Student: The target is an HPr-rel-A system PqqD family peptide chaperone from a Gammaproteobacteria bacterium: MAGTDLWRANLPGFFHWAVWDDEEEEVFYHQGSGETLLLNPLGAFILKIIGSAEISTEKLVQLAANHFKLPIDQALIDCIEMSLRTFAQKGLIQTHARDYPEFQAG

The starting binder is a nanobody: QVQLVESGGGSVQAGGSLRLSCVASGDTSSIYDRGWFRQAPGKEREGVAALNTRDGSTYYADSVKGRFTVSLDNAKNTVYLQMNSLKPEDTALYYCAASGLNLYGTLMVELFDYWGQGTQVTVSA

Computed backbone of the complex, before any changes:
Amino acid sequence: MAGTDLWRANLPGFFHWAVWDDEEEEVFYHQGSGETLLLNPLGAFILKIIGSAEISTEKLVQLAANHFKLPIDQALIDCIEMSLRTFAQKGLIQTHARDYPEFQAG
Amino acid sequence: QVQLVESGGGSVQAGGSLRLSCVASGDTSSIYDRGWFRQAPGKEREGVAALNTRDGSTYYADSVKGRFTVSLDNAKNTVYLQMNSLKPEDTALYYCAASGLNLYGTLMVELFDYWGQGTQVTVSA
Repeated sequence: MAGTDLWRANLPGFFHWAVWDDEEEEVFYHQGSGETLLLNPLGAFILKIIGSAEISTEKLVQLAANHFKLPIDQALIDCIEMSLRTFAQKGLIQTHARDYPEFQAG
Repeated sequence: QVQLVESGGGSVQAGGSLRLSCVASGDTSSIYDRGWFRQAPGKEREGVAALNTRDGSTYYADSVKGRFTVSLDNAKNTVYLQMNSLKPEDTALYYCAASGLNLYGTLMVELFDYWGQGTQVTVSA
């Protein structure tokens, strides 16, 4: 993925979450597609961020490293990129080019 | 770089009102969301209110909804937080914040890139 492309959620208002008090994993449900996933903490973090903001892969890596108190290394980057590709393949997120106010028409 | 400077803090009695101001300077064309956060002694920083500068939408923490109003004066690059019906529980250091990300109505601390130094609000019983 190009480092300047932004991830955004497809219909983020359709993102739903369920958690149990003693579980690290979270259940995600997309109301529009019916997709249901069991997500580890990193996957849940990634999807919650993209459901709240348009964000580049680079910034997402920085946020994840800070949140989980991990170094920014190739292992973390690879994990995040794999998660992003998986979520995109399932139709939950997509990229678009960094926008110089293209949406000002709206 | 964006610089944020808060003002308007002070002491009031419960039931009173205050208006906080936050002036932004520098490369303000790169920020999309402006927000207010607060931190009471011994507590985590929490989101209070935010405004999306592209569409004007606002969002509030449940604890302040109906009492606080966020607004923007584009000509002055200034965001305001009008705080009415203040309670002792509102006592905190209030921070102005801004994000270079396009947010979907969120007060997640992690998504705000720029921060002011804070202005103290104290509400006495």

Where do they meet?

Tutor: The binder's CDR3 loop lies against the target's I49 to I55, where a helix runs into a loop. Binder N102 and Y104 form backbone hydrogen bonds with target E54 and S52, binder L101, T106, M108 and L111 pack nearby, and binder D113 makes a salt bridge with target K59. Numbering is sequential along each chain, with no antibody scheme. All structures and binding effects here are predicted by computation, not measured.

Student: Calling the best design so far the parent, what does N102R in CDR3 do?

Tutor: It is expected to help, so this variant becomes the parent. Arginine keeps the backbone bond to target E54 and also packs against it, plausibly because a long, positive side chain suits an acidic neighbor. Elsewhere, binder E110 gains a hydrogen bond to target H67, which may contribute.

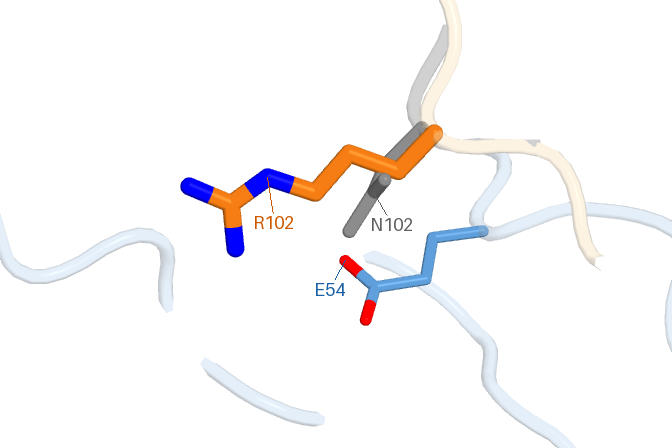
N102R beside target E54, with the old side chain gray, the new one orange and the target's residues blue. Each close-up shows one of several predicted models, with close polar atoms joined by dashes; the discussion ignores those that don't recur across predictions.

Student: What about L101I, Y104K and T106H together?

Tutor: They are expected to hurt badly, and no reliable binding arrangement emerges. In the parent, L101 only grazes the target, but Y104 packs against target P12 and G51 through E54, and T106 against S52. Losing the ring could matter, though no substitution can be singled out.

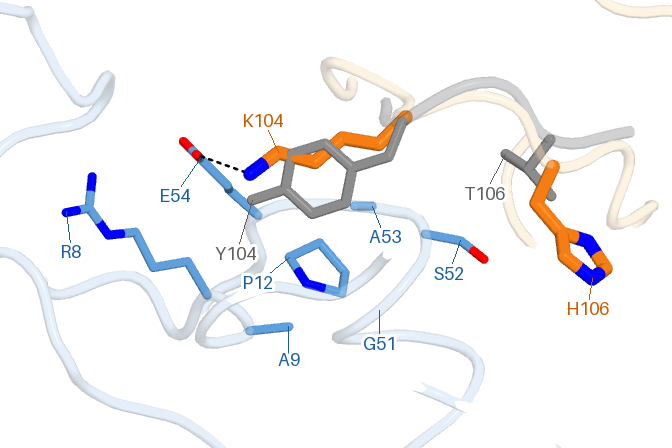
Y104K and T106H near target P12 and G51 through E54.

Student: And M108D, further along CDR3?

Tutor: Little change is expected, so the parent stays. Methionine brushes target K48, I49 and S52, while aspartate brushes only I49. Binder E110 gains packing on target H67, and binder L111 loses it on A53. Such a lightly engaged side chain probably has little to lose.

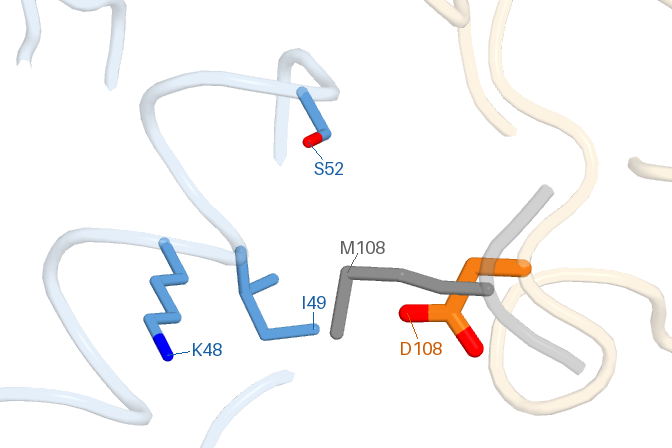
M108D with target K48, I49 and S52.

Student: Does the opposite charge, M108R, differ?

Tutor: It too is predicted to be neutral, and methionine remains. Arginine skims target F45, I49 and S52, while binder E110 trades its H67 hydrogen bond for packing on target I49. Tolerance of either charge suggests that position 108 is permissive.

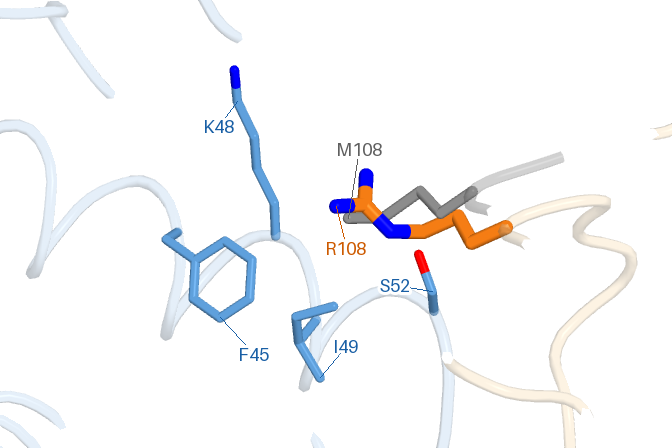
M108R with target F45, K48, I49 and S52.

Student: How does L101D with T106I and D113T fare?

Tutor: This combination is expected to hurt severely, and the model cannot place the binder with confidence. It removes the charge that pairs D113 with target K59, puts an acid near target E54, and takes the hydroxyl from the residue against target S52. Any of these could be responsible.

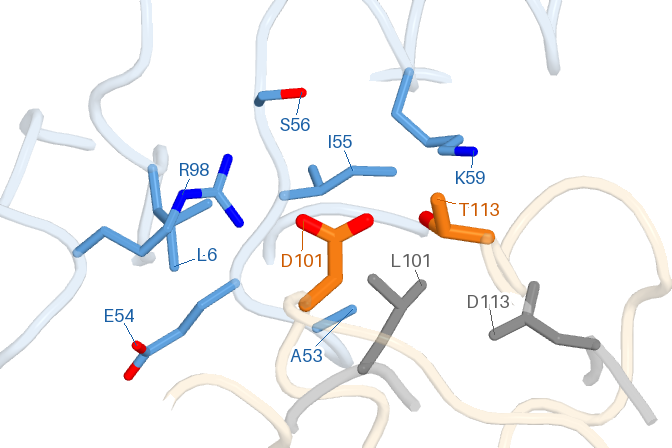
L101D and D113T near target A53, E54, I55 and K59.

Student: What if three CDR3 leucines change, as L101V, L103V and L111R?

Tutor: Again the substitutions are expected to hurt greatly, leaving no dependable complex. Parent L103 rests on target A53, and L111 on I49 and A53. Shortening two leucines and bringing a charge to that nonpolar patch may spoil the fit, but their effects cannot be separated.

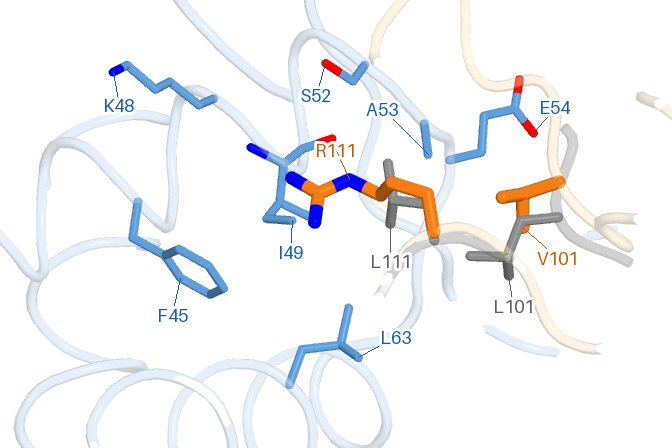
L111R and L101V laid onto the parent's pose, near target I49, A53 and E54.

Student: What does L103P do by itself?

Tutor: Proline is expected to hurt, so leucine stays. Packing on target A53 dwindles to a faint touch of S52 and A53. Proline has less reach and constrains the backbone, which may be awkward between the two binder residues that hydrogen-bond to the target's main chain.

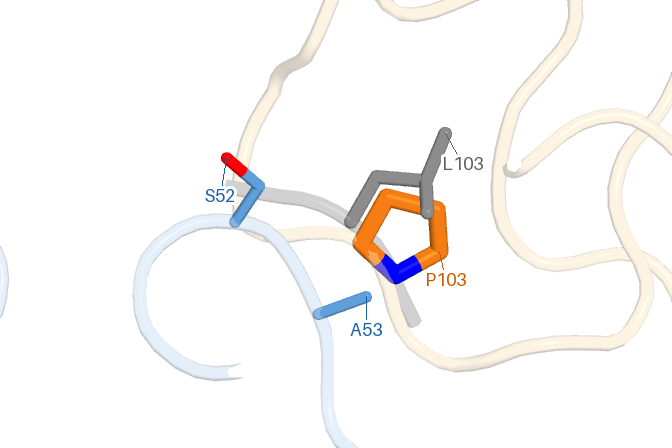
L103P beside target S52 and A53.

Student: And Y104F?

Tutor: No real difference is predicted, and the parent keeps tyrosine. Phenylalanine retains the backbone bond to target S52 and the packing on S52, A53 and E54, though not on P12 and G51. The hydroxyl appears dispensable.

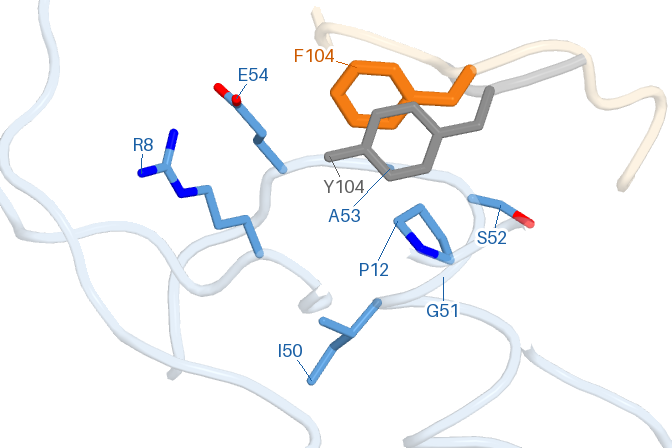
Y104F with target P12 and G51 through E54.

Student: What about an aromatic ring next door, with L103F?

Tutor: That is expected to hurt a great deal. Leucine's contact with target A53 gives way to a complex too uncertain to interpret. Both side chains are hydrophobic, so I infer that shape matters, and a rigid, bulky ring may not fit.

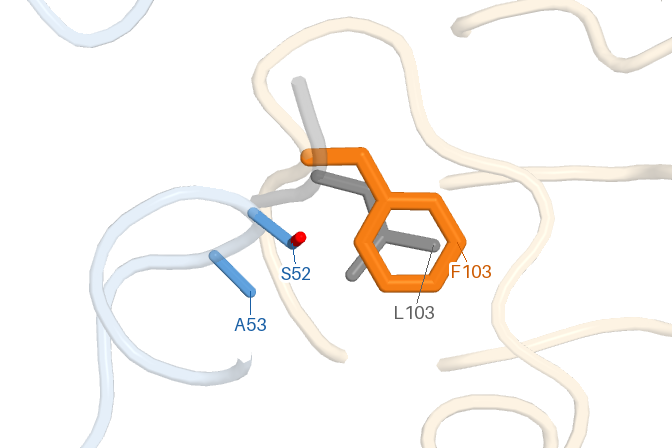
L103F beside target S52 and A53.

Student: How about T106S?

Tutor: It should make little difference, and threonine stays. Serine touches target S52 more lightly, having lost a methyl group while keeping the hydroxyl. Close packing there seems to count for little.

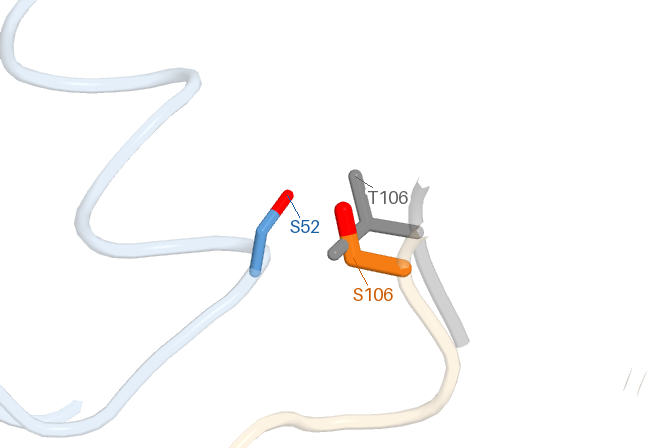
T106S beside target S52.

Student: And Y104P?

Tutor: The prediction is that it hurts heavily, with no credible docking. Proline removes the aromatic ring that lies along target G51 through E54. It also lacks a backbone NH and restricts the loop, either of which could disrupt the main-chain pairing with target S52.

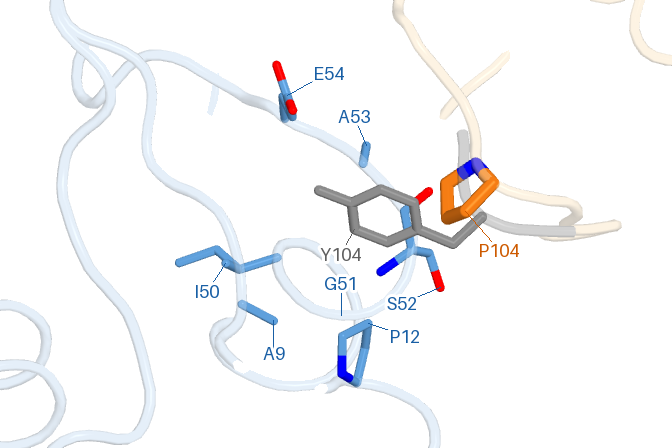
Y104P near target P12 and G51 through E54.

Student: What happens with Y32L in CDR1, plus Y104F and E110D in CDR3?

Tutor: Together they are expected to help, and all three enter the parent. Position 32 has no steady target contact before or after. F104 keeps the backbone bond and packing on target S52 through E54. The shorter D110 preserves the hydrogen bond to target H67 and adds packing on F45. Since Y104F alone is neutral, the gain probably involves one or both of the others.

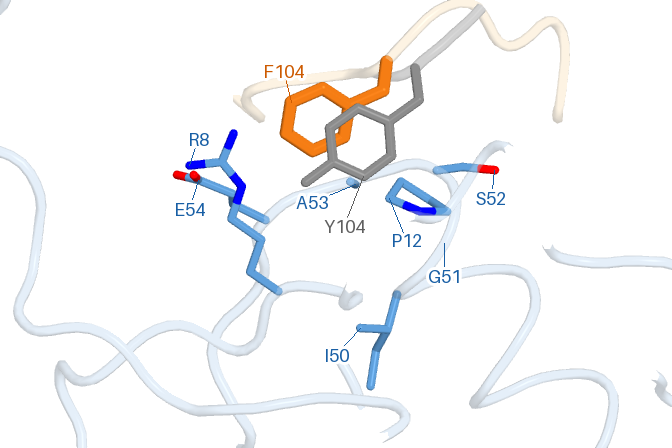
Y104F with target R8, P12 and G51 through E54.

Student: From that parent, what does F104D do?

Tutor: Aspartate is expected to hurt. It keeps the backbone bond and packing with target S52 but loses A53 and E54, whose charge may repel it. Binder R102 and L103 also stop packing on E54 and A53, respectively, suggesting that the ring helps seat its neighbors.

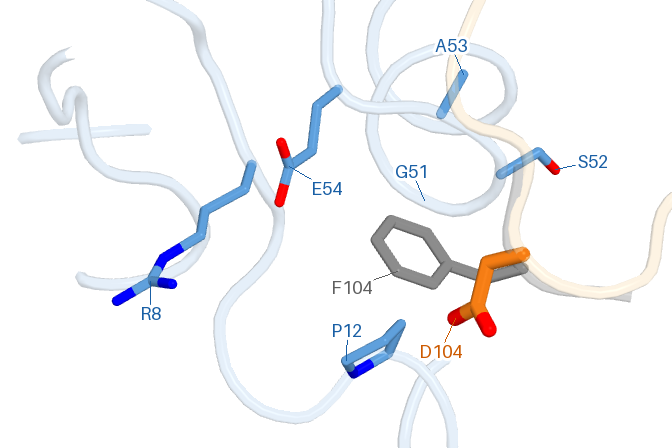
F104D with target R8 and S52 through E54.

Student: And L103R?

Tutor: It is expected to hurt sharply. Arginine only skims target S52 and A53, where leucine packs on A53, and the binder shifts position. Taken with proline and phenylalanine, this suggests a spot that needs leucine's moderate size and nonpolar shape.

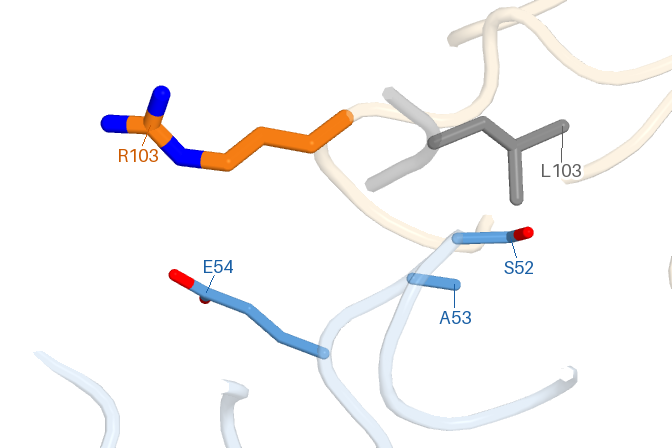
L103R near target S52, A53 and E54.

Student: What about F104V?

Tutor: Valine is also expected to hurt, so phenylalanine stays. Like aspartate, it holds the backbone bond and packing with target S52 but loses A53 and E54. Because valine is uncharged, the shared problem is probably the missing broad ring.

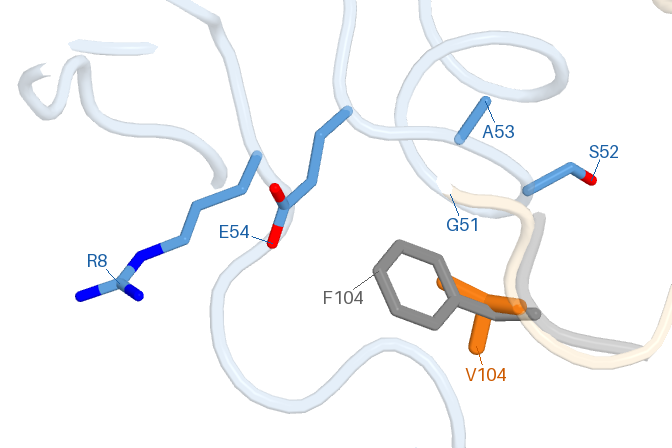
F104V with target R8 and G51 through E54.

Student: How does T106V compare with the parent?

Tutor: The swap is expected to hurt and is dropped. Valine still packs on target S52. Binder S30 even gains contact with target F103, and binder L32 and R102 with target Y100, so the contacts do not explain the loss. Serine's tolerance hints that the hydroxyl matters, perhaps for solvation or loop shape.

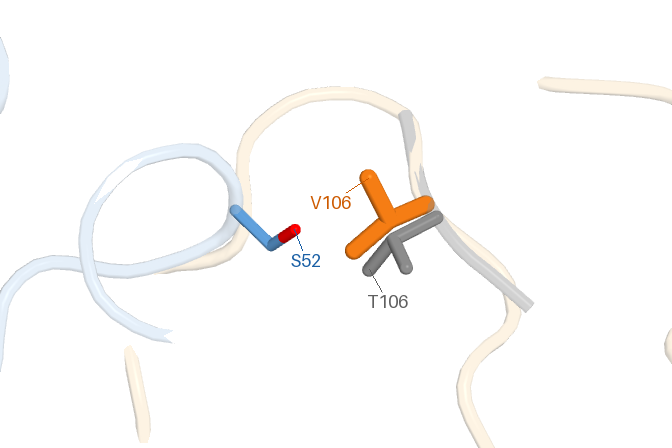
T106V beside target S52.

Student: And R102K?

Tutor: The expected effect is neutral, so arginine is retained. Both residues make a backbone bond, packing and a salt bridge with target E54. Lysine avoids arginine's closeness to the positive target R8, and binder D110 and L111 gain packing on target H67 and S52, without net benefit. Either long, positive side chain seems to serve.

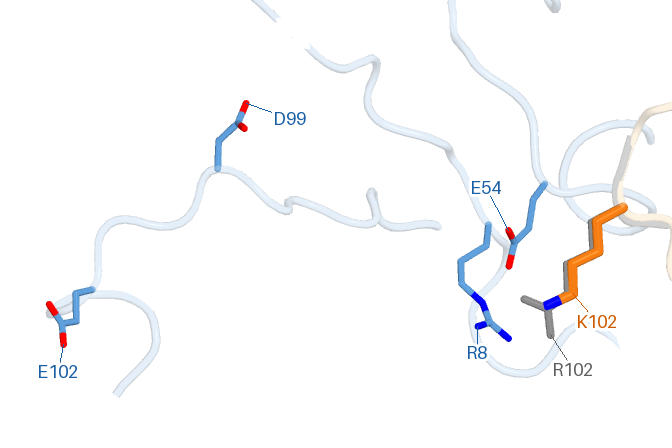
R102K with target R8, E54 and D99.

Student: What does D33N in CDR1 do?

Tutor: It is expected to help and is carried forward. Neither residue steadily touches the target, but binder L32 and R102 gain packing on target Y100. Removing a negative charge may act indirectly on the loops. Those same contacts appear with T106V, however, so they cannot be the whole explanation.

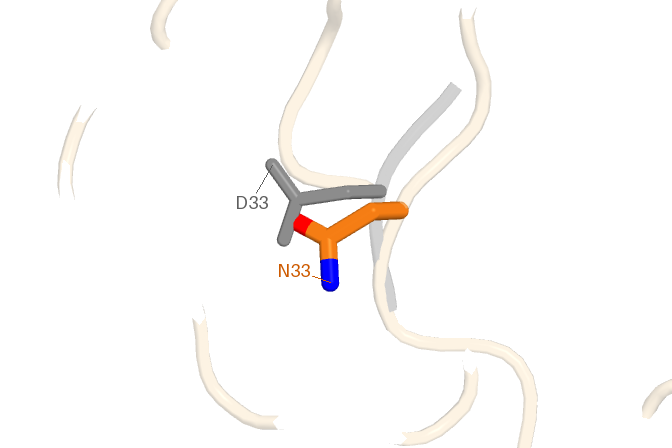
D33N, with no target residue close enough to be drawn.

Student: Which design comes out best overall?

Tutor: That variant, carrying Y32L, D33N, N102R, Y104F and E110D. It is predicted to bind far better than the start, though its modelled interface is only moderately confident. Its sequence is: QVQLVESGGGSVQAGGSLRLSCVASGDTSSILNRGWFRQAPGKEREGVAALNTRDGSTYYADSVKGRFTVSLDNAKNTVYLQMNSLKPEDTALYYCAASGLRLFGTLMVDLFDYWGQGTQVTVSA

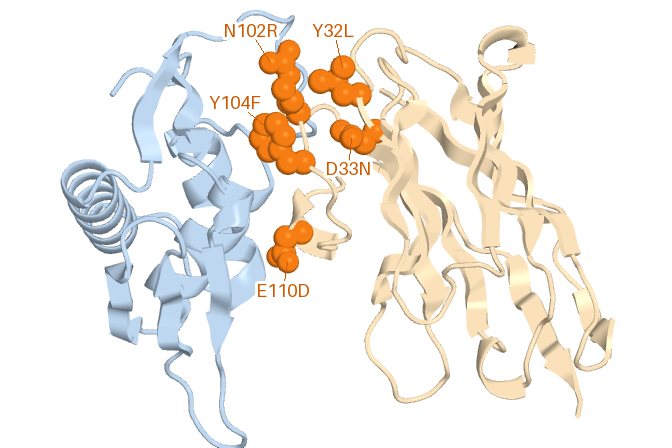
The whole final complex, with the target pale blue, the binder pale orange and side chains that differ from the start as orange spheres.

Student: So what does this target want from a binder?

Tutor: The predictions favor a CDR3 that pairs its backbone with target S52 and E54. Binder position 102 suits arginine or lysine, with the final arginine bridging to target E54 and D99. Position 103 favors leucine against target A53, position 104 an aromatic ring over S52 through E54, and position 106 a small hydroxyl-bearing residue. Position 108 accepts methionine or either charge.

Around that core, the favored design has D110 at target F45 and H67, L111 on I49 and A53, and D113 paired with K59, although none is tested alone. In CDR1, asparagine is preferred to aspartate at 33, while S30 and L32 touch target F103 and Y100.

The predictions argue against proline, phenylalanine or arginine at binder position 103, proline, aspartate or valine at 104, and valine at 106.